Scientist: The target is glutamate racemase from the Terrabacteria group: MKDNRKIGIIDSGVGGLTVAKEFRRLLPKENVIYLGDNKNVPYGNKKEEEIYYLTKKMIDFLIQRDVKLIAVACNTISSILDRHFLDYTIPIVSIIKPVTDYVDKKRLKSVGVMATKFTIESKTYEKLLNEKDKSLTVVSESCPTLATIIDRGDYESKEIMETINIHMDNILRKTAVKDIILGCTHYPIVLEKFKKISPNINFINPAYEQTLYVDNIIKKLGISGSETNSTFEIFTTGKTGTYLDMIDSLSMKSADRIYEIKEF

The starting design is a 79-residue minibinder: MYRELSKAERLVAKKLEELIEKLKGGGDINLIVILYVKNRNILTEEEKEAIIRAIAFHMLYYGFTDEQTEEVVRKIYSR

The predicted pose of the binder on its target:
């Protein structure tokens, strides 16, 4: 059965393009519409009420465009999904659950999580991981400034390296983890810096697991796309130039259109 | 092209997801069928189909097997 309605991807800003890249690579027959709310970044330091309000506007924007599924790329937004968006009839897929399922299958004894302040304080990663395996040691590290620093676009800056060093040191002092979840869409942008600082750590990018999870869901629901010339559109409260720069940095196929809008 | 979820759809979707989460793949799947059938009278035919798809997604999300999910859908259509 064919269903060529678009898959919506929601992120707080430009970092969710790391997820869109995986969708385009692994699901090439799916039409994608991406929303980035750059006007209101960072989400990781906001109160839950504000995150809910901003997210609801983005979800309703996509519903009006008849999307068949919404992938929430933002870890901060994903941490509130099970409390706030129960009254929608289309799939709204967390980025957190798929990667926690993956970690569980690996049967690890410990795992690190690096994420925004809000995501870490929500305890969502710990809850999902320990529901499946009570014996798993989960070590969390709040990185309140890292996404903002990465958004500045100077990936070679001393500030990025110093910030990563601080947080890596903090998490590794707590336990000898070998696997760390990069629980923010921005962090894979500087993955090579993480690897340079800690070459013996396996850094887990949730984007891959979310994409596989979505593929499985759309197949099981009979809503898989069949588009040979699939579309990729971006709507942002930010600037086109920011998105073009990130597309280039990620070596992505260019978007068909980028729309600058005042609000969702 | 334009779609807005009705108040009835939102109400029924919320009740069903809350039940499915509570059962977490280990509970009596017939309760899902009963709750849907009890509430479907306030839904249009299009809304009924949307809710059935939402049931299937939430069951898969909360750890029900493919077989359990298919059985719920079959039971709904048989009633």

Where does it sit?

Colleague: It lies across the target's loop around L86 to P91, the strand that follows, and helical residues including K97, I217 and K220. The binder's first helix runs along the loop, while its third reaches from the loop to the strand and helices. All structures and outcomes here are computed predictions, untested by experiment.

Scientist: What does R53F do in the first round?

Colleague: R53, in the binder's third helix, only grazes the target's L221. With phenylalanine the modelled interface improves, and this becomes the current lead. F53 rests against the target's P91, L221 and I223, a nonpolar patch that probably suits an aromatic ring better than a charged side chain.

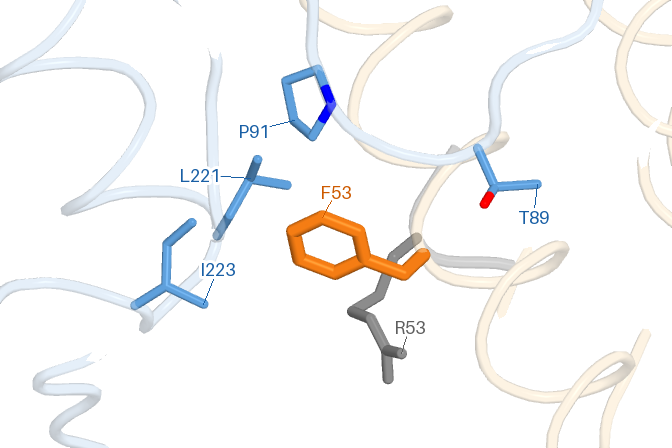
R53F near target residues P91, L221 and I223, with the old side chain gray, the new one orange and the target's residues blue. These views use one predicted model apiece and draw its polar contacts as dashes; the text goes by what most predictions agree on, which may be fewer bonds.

Scientist: And F57Y, one turn along that helix?

Colleague: F57 sits among the target's P91, V93, I217 and L221, the last contact having arrived with R53F. The modelled interface deteriorates sharply, so F57 stays. The variant has no reliable placement to inspect, but tyrosine's hydroxyl may be costly to bury among nonpolar side chains.

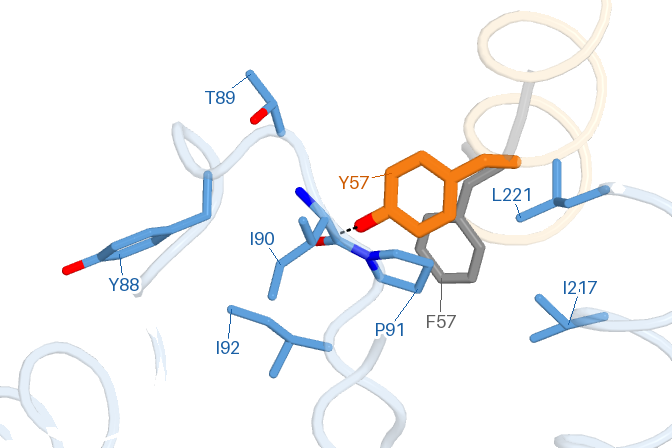
F57Y with surrounding target residues, including P91, I217 and L221.

Scientist: What about Y61V?

Colleague: Y61, also in the third helix, lies against the target's V93, K97 and Y213, and its backbone hydrogen-bonds to K97. Valine makes the modelled interface deteriorate badly and is set aside. The binder's position becomes uncertain. A short, branched side chain probably cannot cover the surface that the ring spans, and valine is also less suited to helices.

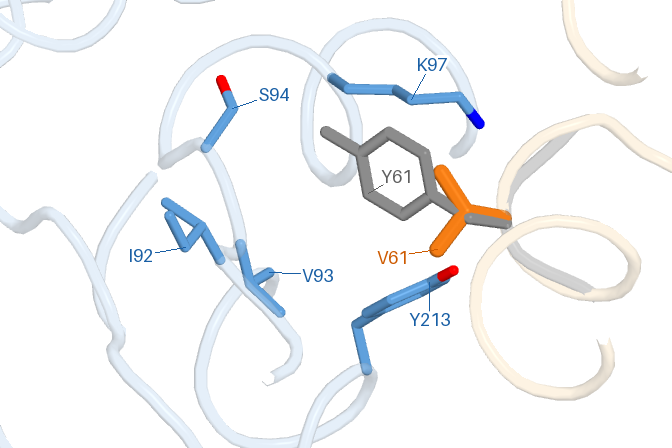
Y61V overlaid on the earlier design's pose, near target residues V93, K97 and Y213.

Scientist: How does D66Y fare?

Colleague: The binder's D66, in the fourth helix, touches the target's K220 and forms a salt bridge with it. The modelled interface deteriorates greatly, leaving the current lead in place. No dependable arrangement emerges, plausibly because a bulky neutral ring cannot replace the charge pairing.

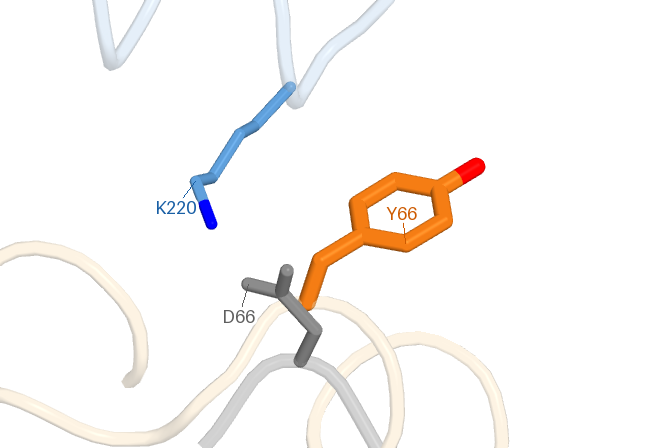
The binder's D66Y beside target residue K220.

Scientist: And D66P at the same position?

Colleague: This replaces the same aspartate that pairs with the target's K220. Here too the modelled interface deteriorates steeply, and aspartate is kept. The binder cannot be placed with confidence. Losing the charge is a likely cause shared with tyrosine, and proline may also constrain the backbone unfavorably.

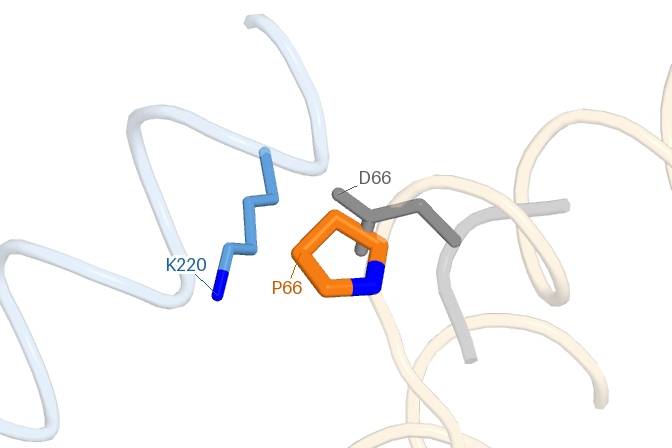
The binder's D66P beside target residue K220.

Scientist: What happens with R10D in the first helix?

Colleague: R10 leans on the target's D87 and makes a salt bridge to it, though it is also near the target's positive K56. The modelled interface deteriorates severely, so arginine remains. There is no trustworthy pose, but reversing the charge presumably turns attraction to D87 into repulsion, outweighing any relief near K56.

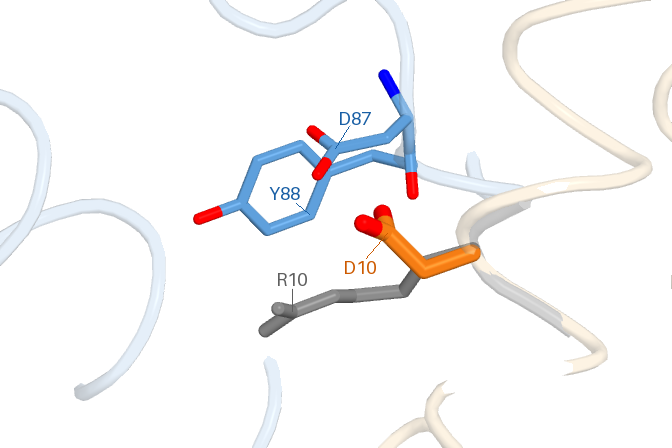
R10D overlaid on the earlier design's pose, near target residues D87 and Y88.

Scientist: What does E17S do?

Colleague: E17, further along the first helix, rests on the target's L86. The modelled interface improves greatly, making R53F+E17S the current lead. S17 keeps that contact and adds a hydrogen bond to the L86 backbone. Elsewhere, the binder's Y2 gains contact with the target's I63, while the binder's E9 loses a hydrogen bond to the target's T89. Serine's hydroxyl can donate a hydrogen bond, which charged glutamate cannot, and its small size probably suits a close approach to the loop.

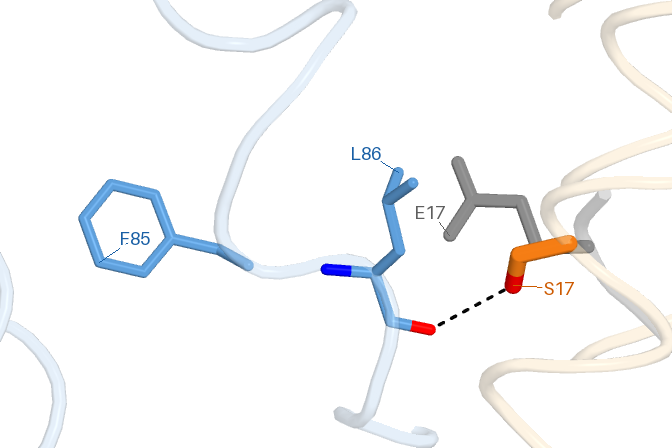
E17S beside target residues F85 and L86.

Scientist: How about F57V on that background?

Colleague: F57 still meets the target's P91, V93, I217 and L221. With valine the modelled interface deteriorates heavily, and the substitution is dropped. The complex has no convincing geometry. Valine is nonpolar, but likely too short to reach across those residues.

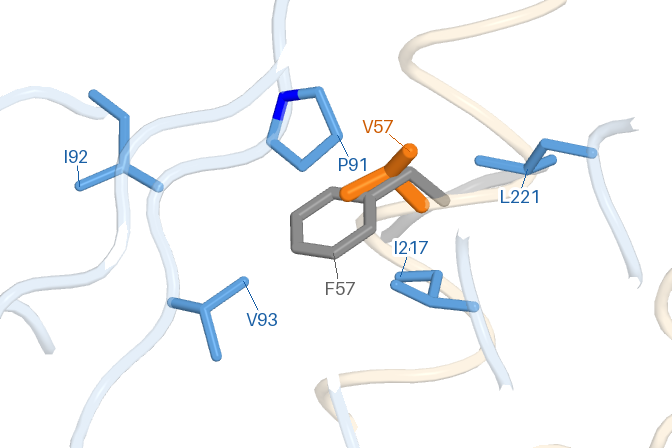
F57V among target residues P91, V93, I217 and L221.

Scientist: And A13L?

Colleague: A13, in the first helix, sits against the target's D87. The modelled interface deteriorates by a wide margin, so alanine stays. L13 touches the target's D87, Y88 and T89, and the binder's L5 also reaches T89. However, the binder's E9 loses contact with T89, and its K14 with D87. The extra bulk may shift the helix against the loop, so that new contacts come at the expense of the existing fit.

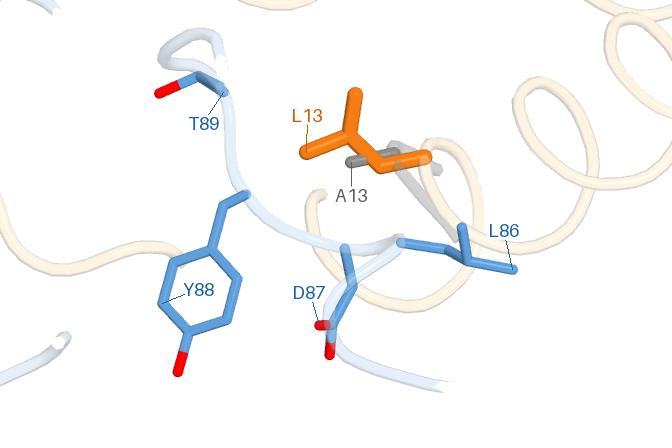
A13L alongside target residues L86, D87, Y88 and T89.

Scientist: What comes of E9D?

Colleague: E9, in the same helix, touches the target's T89. The modelled interface deteriorates sharply, and glutamate is retained. The variant has no settled position. Aspartate keeps the charge but is shorter and less favorable in helices, either of which could matter, though the contact alone doesn't explain so large an effect.

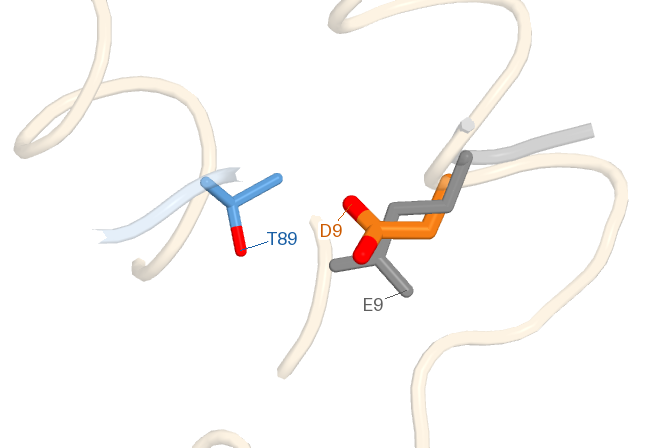
E9D beside target residue T89.

Scientist: What does D66P do now that the current lead carries S17?

Colleague: The binder's D66 still has its salt bridge to the target's K220. The modelled interface deteriorates, though less drastically than in the earlier proline round, and the current lead stands. This time there is a pose to read: P66 touches K220 without the salt bridge. That supports the idea that the charge matters beyond simple contact.

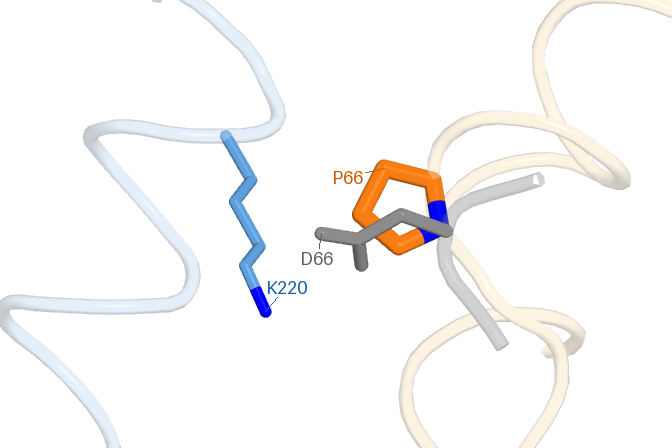
D66P in the S17-containing binder, beside target residue K220.

Scientist: What about K24Y?

Colleague: K24, in the loop after the binder's first helix, forms a salt bridge with the target's E131. Tyrosine causes the modelled interface to deteriorate strongly and is not carried forward. No clear binding mode is predicted. The lost charge pair may be what secures this edge of the interface.

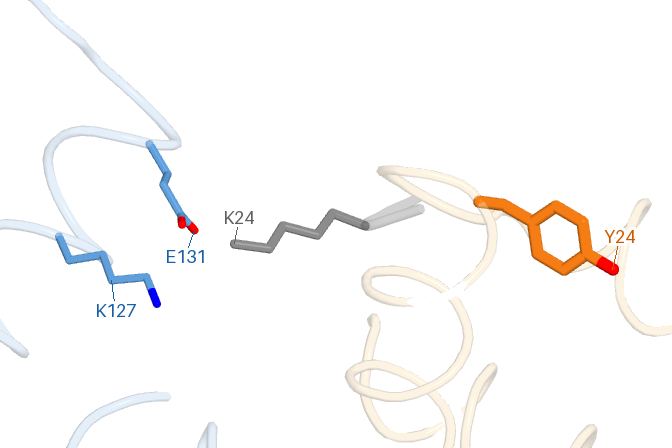
K24Y overlaid on the earlier design's pose, near target residues K127 and E131.

Scientist: How does F57L turn out?

Colleague: It replaces the ring lying against the target's P91, V93, I217 and L221. The modelled interface deteriorates greatly, so phenylalanine is kept. As with tyrosine and valine, the binder's placement is unreliable. Together these suggest that the patch needs a side chain that is large, flat and wholly nonpolar.

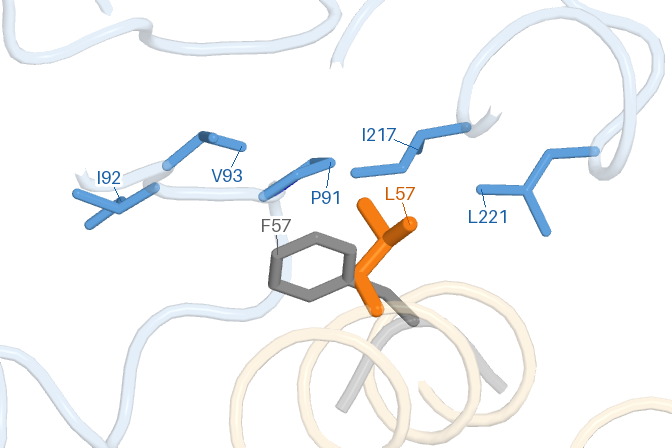
F57L among target residues P91, V93, I217 and L221.

Scientist: And E21M?

Colleague: E21, in the first helix, has no consistent contact with the target. The modelled interface improves, and the substitution joins the current lead. M21 lies against the target's D82. A flexible, neutral side chain can probably settle beside that aspartate, where glutamate would be repelled.

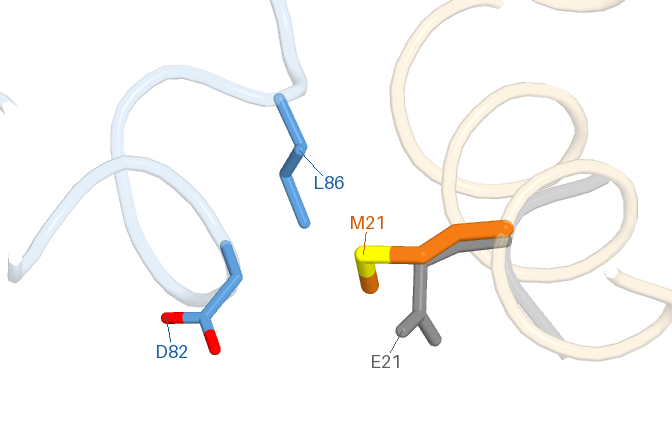
E21M near target residues D82 and L86.

Scientist: Which design is best overall?

Colleague: R53F+E17S+E21M, whose interface is confidently predicted and ranks far above that of the start. Its sequence is: MYRELSKAERLVAKKLSELIMKLKGGGDINLIVILYVKNRNILTEEEKEAIIFAIAFHMLYYGFTDEQTEEVVRKIYSR

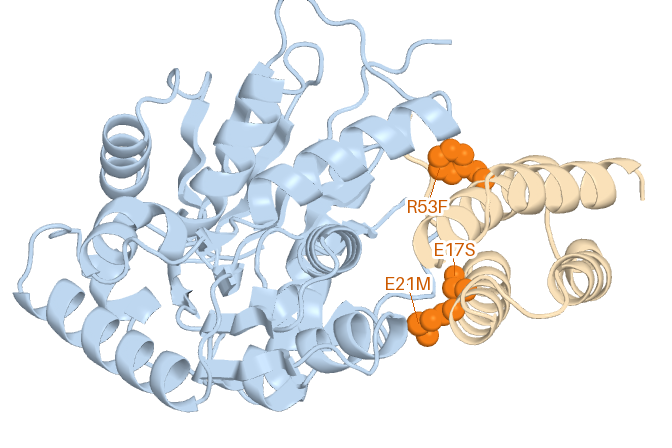
The whole final complex, with the target pale blue, the binder pale orange and side chains that differ from the start as orange spheres.

Scientist: So what does this target want from a binder?

Colleague: The predictions favor an aromatic face on the binder's third helix. Phenylalanines at 53 and 57 cover the nonpolar surface around the target's P91 and L221, and tyrosine at 61 meets the target's V93, K97 and Y213.

Along the first helix, they favor a close fit to the target's loop: glutamate at 9 against T89, a small alanine at 13 against D87, serine at 17 bonding to the L86 backbone, and neutral methionine at 21 beside D82. They also favor keeping the salt bridges from the binder's R10, K24 and D66 to the target's D87, E131 and K220, respectively.

They argue against removing or reversing those charges, adding bulk at binder position 13, shortening the side chains at 9 or 61, or exchanging F57 for an aliphatic or hydroxyl-bearing residue.